Design review of a minibinder against YtxJ

The target was the bacillithiol system redox-active protein YtxJ from Flavobacteriales.

Target sequence: MGLFSNKQKTAFPWVKLTSSEQLQELLQSSETKPVLLFKHSTRCSISSMALNRFENQMDPEKATCVYLDLLVYRSLSNEIEALTGVQHQSPQAILISNHKVIYTETHNGISASDILKLI

Starting binder sequence: SKKRRVKKILSIASKYQDDPEKYDSKKVLIMVSEMMLKVIKDNMKGGDKDKKKVYILIKKLLNLVKNDSKNIELYKKIMDILILAFIEVMDQ

Structure prediction before any mutation:
Amino acid sequence: MGLFSNKQKTAFPWVKLTSSEQLQELLQSSETKPVLLFKHSTRCSISSMALNRFENQMDPEKATCVYLDLLVYRSLSNEIEALTGVQHQSPQAILISNHKVIYTETHNGISASDILKLI
Amino acid sequence: SKKRRVKKILSIASKYQDDPEKYDSKKVLIMVSEMMLKVIKDNMKGGDKDKKKVYILIKKLLNLVKNDSKNIELYKKIMDILILAFIEVMDQ
Repeated sequence: MGLFSNKQKTAFPWVKLTSSEQLQELLQSSETKPVLLFKHSTRCSISSMALNRFENQMDPEKATCVYLDLLVYRSLSNEIEALTGVQHQSPQAILISNHKVIYTETHNGISASDILKLI
Repeated sequence: SKKRRVKKILSIASKYQDDPEKYDSKKVLIMVSEMMLKVIKDNMKGGDKDKKKVYILIKKLLNLVKNDSKNIELYKKIMDILILAFIEVMDQ
């Protein structure tokens, strides 16, 4: 029994977004594989709940899943807003395919199953 | 609508949690609690025991906040409880 268990749930293969150059490369890669941007705040309990639920239900082979830490990299969230027209929220998931936003949701509305239906 | 009111409350709560030093924590907790109570009550039907239990919980936490001295760390923990309880009964 893993009763003291580590609740180590970090096996999900996140790509961590940390720079504008990386964001541009990820957007370019959306031409060949969908990119899911997940904005997360470790201070926000809604965000932690949404992240855990997403990790448990998402098939990471279906999209490049990108993690954005909003406490450290808020400026990148502002850049995503400028590029996509999608207003910043915390938490927020944005699915991009071929440079187009095809799904966006926030808070308890974020759904891996709805995302998977689109790709 | 219910979804819009819930989303508005969660947006206010998440903005507070991301930047608590930017706000008066006691005032935000009172405002969020009162908004939650109103939405729960407006969406409660007779026999809805889960919503009733959460309504009572939120009222108790609201009274605790109103009677407490300034304790930022306590207020952060209360916000966590409010959000999780609220989502649990409004997602059903």

All structures were predicted, and each effect came from comparing modelled interfaces rather than from measurement.

The first variant swapped N to S at position 43, in the binder's second helix, where the asparagine had no consistent contact with the target. With this swap, the binder was predicted to bind about as well as before, and the starting design remained the parent sequence. The serine found no partner either, which probably explained the lack of effect.

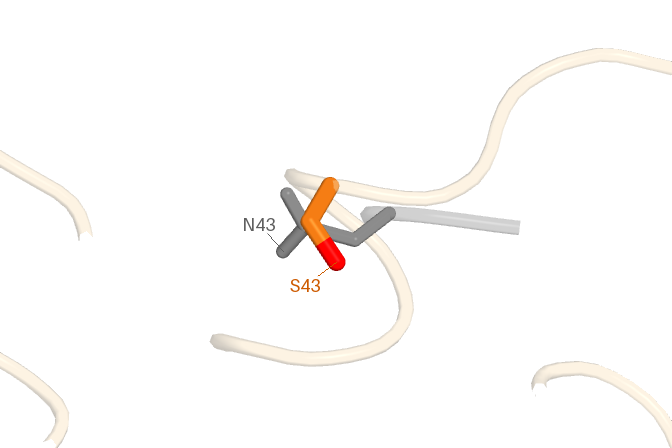
N to S at binder position 43, with the old side chain gray and the new one orange; target residues, blue in the close-ups, were too distant to be drawn here. In every panel, a dashed line is a polar contact in that particular model; the discussion ignores those that don't recur across predictions.

Next came Q to E at position 17, in the first helix. Binder Q17 lay against target C44 and hydrogen-bonded to both the backbone and side chain of target S45. Following the swap, the modelled complex showed weaker binding, and the parent sequence stood. Glutamate kept those contacts, and binder D80 gained a hydrogen bond to target S45, so the cost may have come from placing a charge in a partly buried site.

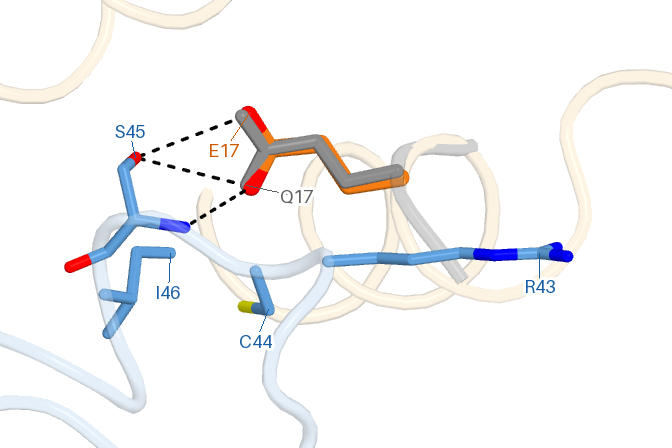
Q to E at binder position 17, beside target R43, C44, S45 and I46.

The same glutamine, with its contacts to target C44 and S45, was then swapped from Q to S at position 17. Predicted affinity rose sharply, and this variant became the parent sequence. Serine still touched C44 but gave up both hydrogen bonds, while binder L84 settled against target S45 and M49. A small, neutral side chain probably let the binder's fourth helix sit closer, a fit worth more than the lost bonds.

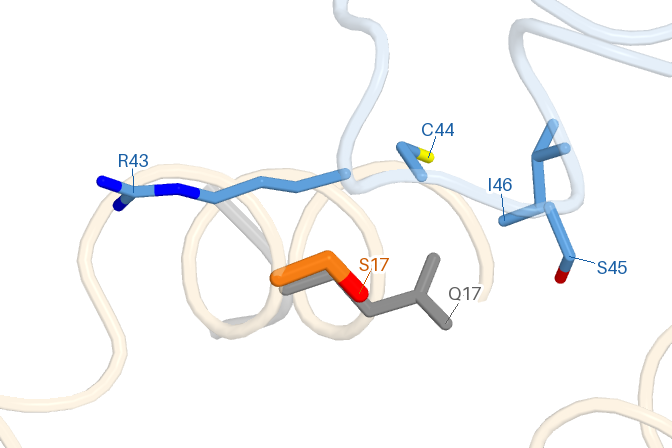
Q to S at binder position 17, beside target R43, C44, S45 and I46.

In the fourth helix, I to M at position 87 replaced a residue that rested against target M49 and N108. This variant was computed to bind far less strongly than the parent sequence and was dropped. Methionine reached only N108. Binder D91 lost its hydrogen bond to that residue, and binder L84 left target S45, to which binder D80 gained a hydrogen bond. The branched isoleucine seemed to seat the helix better than a flexible chain could.

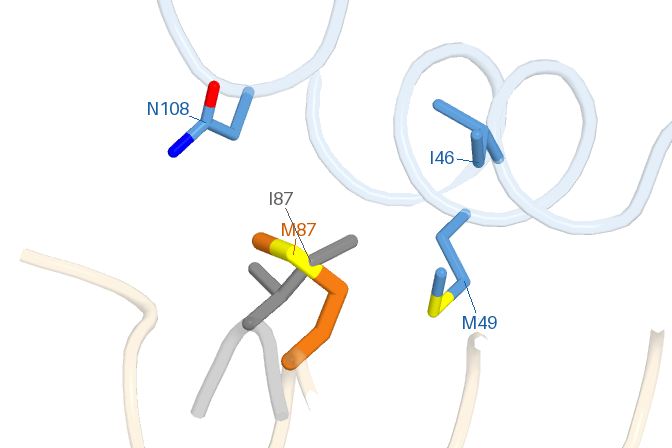
I to M at binder position 87, with target I46, M49 and N108.

Another variant carried D to E at position 18. Binder D18 hydrogen-bonded to target S41 and S90 and, through its backbone, to target R43. With glutamate there, the binder was expected to hold the target much more weakly, so aspartate stayed. Both serine bonds vanished, and binder L10, L84 and I87 each lost some packing. New salt bridges, from binder E18 to target R74 and binder E21 to target R43, did not compensate. The extra methylene probably pushed the interface out of register.

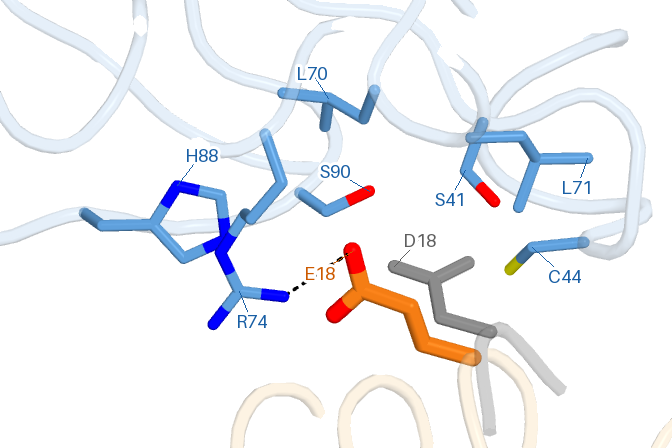
D to E at binder position 18, with target residues including S41, R74 and S90.

The swap of L to F at position 84 enlarged a binder side chain lying against target S45 and M49. Following this change, modelled binding was badly impaired, and leucine was retained. Phenylalanine touched the same residues, and binder D80 gained a hydrogen bond to S45. The contacts did not explain the loss, although a rigid ring may have fitted this surface poorly.

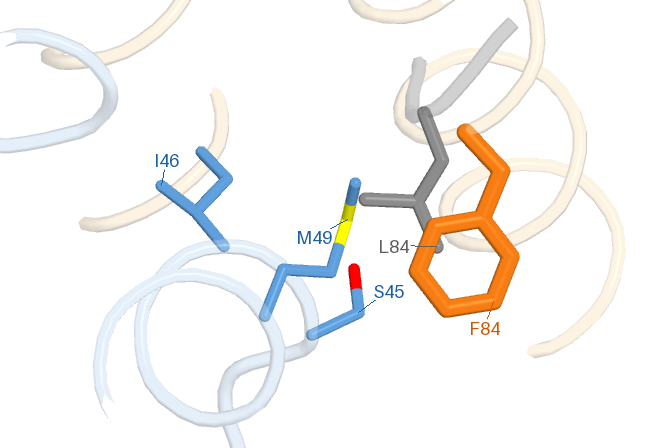
L to F at binder position 84, with target S45, I46 and M49.

Back in the first helix, A to L at position 13 replaced an alanine that only grazed target I46. Computed affinity fell steeply, and the parent sequence was kept. Leucine made no better contact with I46, and binder L84 lost touch with target S45. The added bulk apparently disturbed the neighboring fit without supplying useful packing of its own.

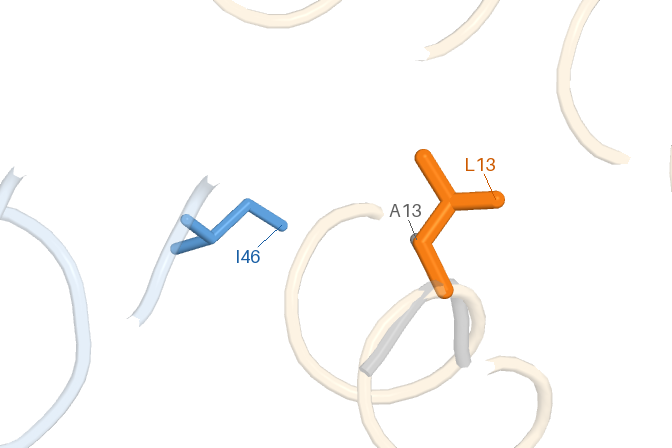
A to L at binder position 13, next to target I46.

That alanine, at the fringe of target I46, was also swapped from A to Y at position 13. The variant was predicted to bind more strongly than the parent sequence and took its place, carrying both Y13 and S17 forward. Tyrosine made real contact with I46. Given the result with leucine, the gain likely came from the reach and flat face of the ring rather than from size alone.

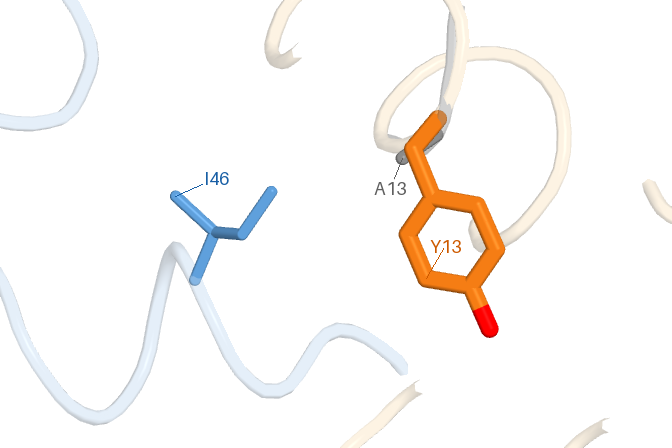
A to Y at binder position 13, next to target I46.

In the loop after the first helix, D to A at position 19 removed a carboxylate that merely brushed target R74. With alanine, the binder looked likely to bind much as before, and the swap was not adopted. The new residue only skimmed target R43, suggesting that the negative charge had contributed little despite the arginines nearby.

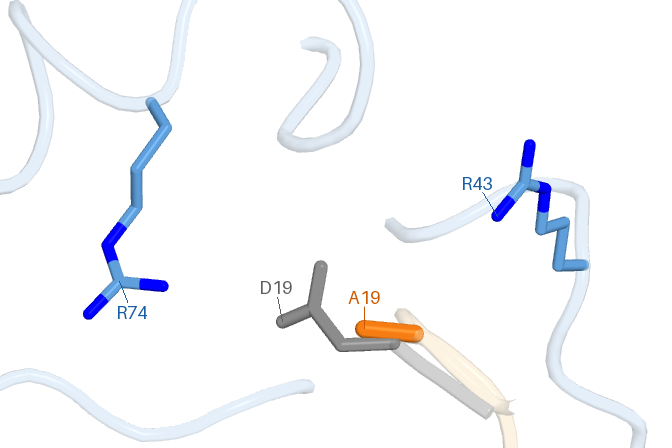
D to A at binder position 19, near target R43 and R74.

The swap of E to D at position 88 shortened a fourth-helix residue that had no lasting contact with the target. Afterward, the complex showed essentially unchanged binding in the model, and the parent sequence stood. Aspartate also stayed unengaged, so side-chain length appeared to matter little here.

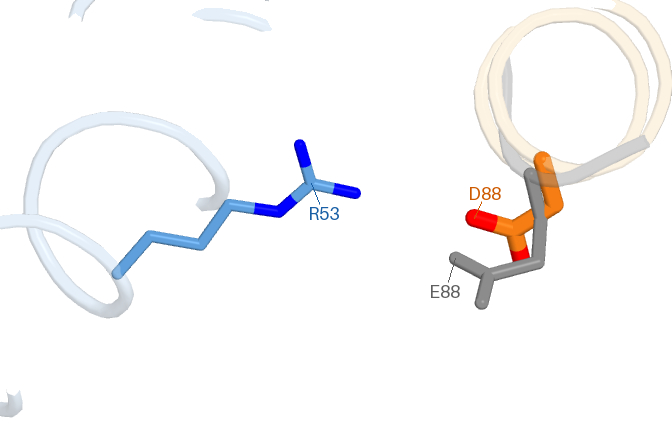
E to D at binder position 88, with target R53.

Binder I83, which leaned on target I46, was swapped from I to T at position 83. Expected affinity dropped sharply, and the variant was set aside. Threonine still touched I46, while binder D80 traded its backbone hydrogen bond to target S45 for one from its side chain. The smaller, more polar threonine probably covered the hydrophobic I46 less well.

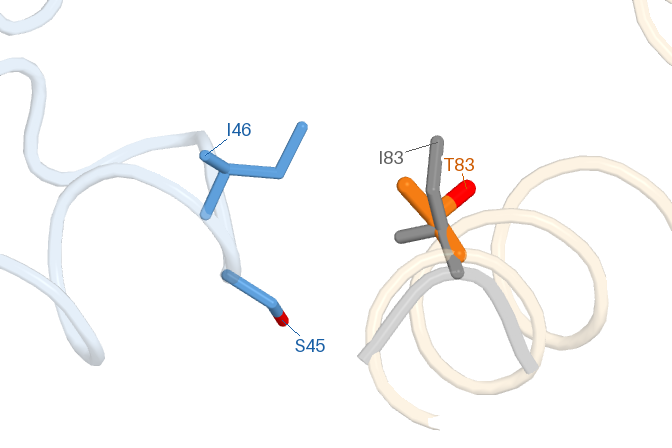
I to T at binder position 83, with target S45 and I46.

A further variant altered the same contact with target I46 through I to M at position 83. It was computed to bind less strongly than the parent sequence, so isoleucine stayed. Methionine maintained the contact, and no others changed. Its milder penalty compared with threonine suggested that hydrophobic character counted for much here, and that the shape of isoleucine added something more.

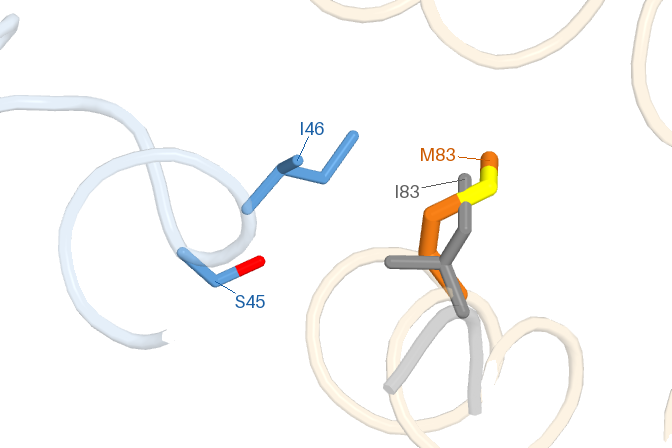
I to M at binder position 83, with target S45 and I46.

The swap of D to Q at position 18 put a longer, neutral residue in place of the aspartate bonded to target S41, R43 and S90. With it, the binder was predicted to bind less tightly, and it was not kept. Glutamine held S41 and the backbone bond to R43 but missed S90. Binder K7 also lost its salt bridge to target E105, and binder S14 its hydrogen bond to target H107. As with glutamate, extra length was a plausible cause, perhaps compounded by the missing charge.

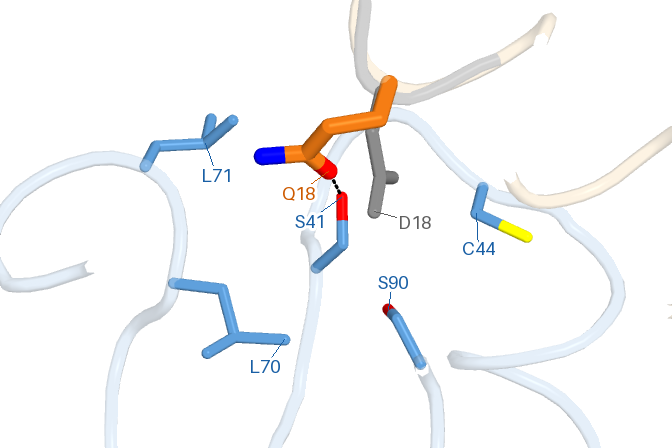
D to Q at binder position 18, with target residues including S41, C44 and S90.

Early in the first helix, K to R at position 7 replaced the lysine that formed a salt bridge with target E105. Following the swap, modelled binding was about the same, and the parent sequence was retained. Arginine preserved the bridge, though binder S14 lost its hydrogen bond to target H107. Either positive side chain seemed able to serve.

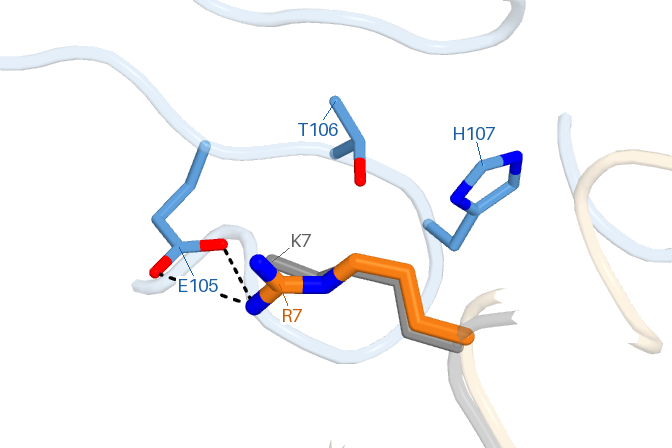
K to R at binder position 7, with target E105, T106 and H107.

The swap of E to R at position 88 reversed the charge of a binder residue with no regular partner on the target. Predicted affinity stayed roughly level, and glutamate was left in place. Arginine formed no stable contact either. Together with the aspartate variant, this suggested that the position lay outside the working interface.

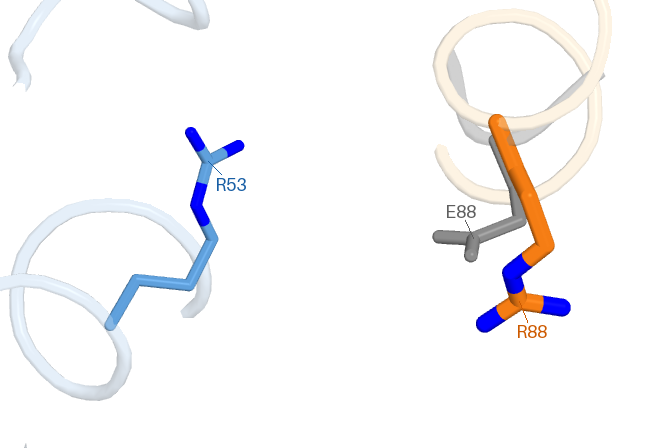
E to R at binder position 88, with target R53.

Binder L10 nestled among target I46, H107 and N108, and was swapped from L to N at position 10. This variant was expected to bind far more weakly than the parent sequence and was discarded. It could not be placed reliably on the target, so its contacts were unknown. A polar amide presumably could not replace the nonpolar surface with which leucine bridged a target helix and loop.

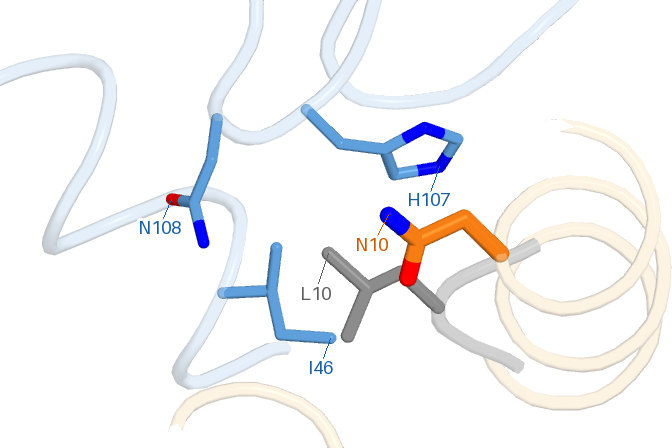
L to N at binder position 10, with target I46, H107 and N108.

The swap of D to E at position 18 recurred, now alongside binder Y13, again replacing the aspartate that engaged target S41, R43 and S90. With this change, the binder was predicted to bind less well, and the parent sequence stood. Glutamate kept the backbone bond to R43, formed a salt bridge with target R74, hydrogen-bonded to target H88 and S90, and lay against S90, but it missed S41. Neither longer residue tried here held both serines, which may be why aspartate fared better.

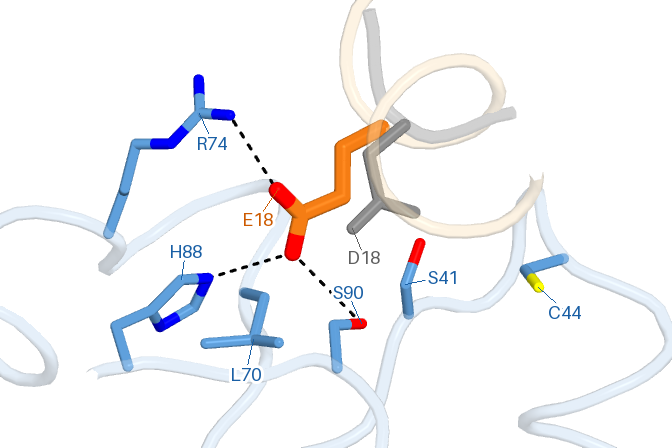
D to E at binder position 18 in the Y13 background, with target residues including S41, R74, H88 and S90.

The best design overall combined Q to S at position 17 with A to Y at position 13. It was predicted to bind far better than the starting design, and its interface was modelled with confidence.

Final binder sequence: SKKRRVKKILSIYSKYSDDPEKYDSKKVLIMVSEMMLKVIKDNMKGGDKDKKKVYILIKKLLNLVKNDSKNIELYKKIMDILILAFIEVMDQ

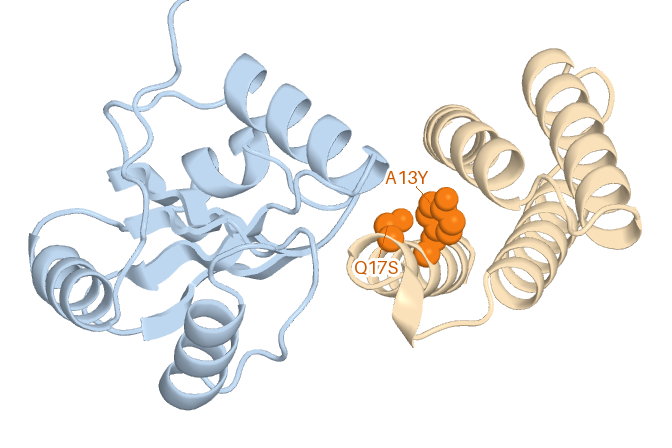
The final complex, with the target pale blue, the binder pale orange and the changed side chains, Y13 and S17, as orange spheres.

The predictions favored a binder whose first and fourth helices enclosed target I46 and M49 in closely fitting, largely nonpolar side chains: leucine at positions 10 and 84, isoleucine at 83 and 87, and a tyrosine ring at 13. Beside that patch, they favored a small, neutral serine at 17 against target C44, aspartate at 18 to hold target S41 and S90 together, and lysine or arginine at 7 opposite target E105. Further hydrogen bonds ran from binder S11 to target Q89, binder S14 to target S90 and H107, the backbone of binder D80 to target S45, and binder D91 to target N108, although those positions were never varied.

The predictions disfavored polar replacements at binder positions 10 and 83, methionine at 83 or 87, phenylalanine at 84, leucine at 13, and longer side chains at 17 or 18. The swaps tried at 19, 43 and 88 made little difference. Added hydrogen bonds and salt bridges were a poor guide, since they appeared in several variants with weaker predicted binding; the models seemed to reward a close fit of shape more than an extra polar contact.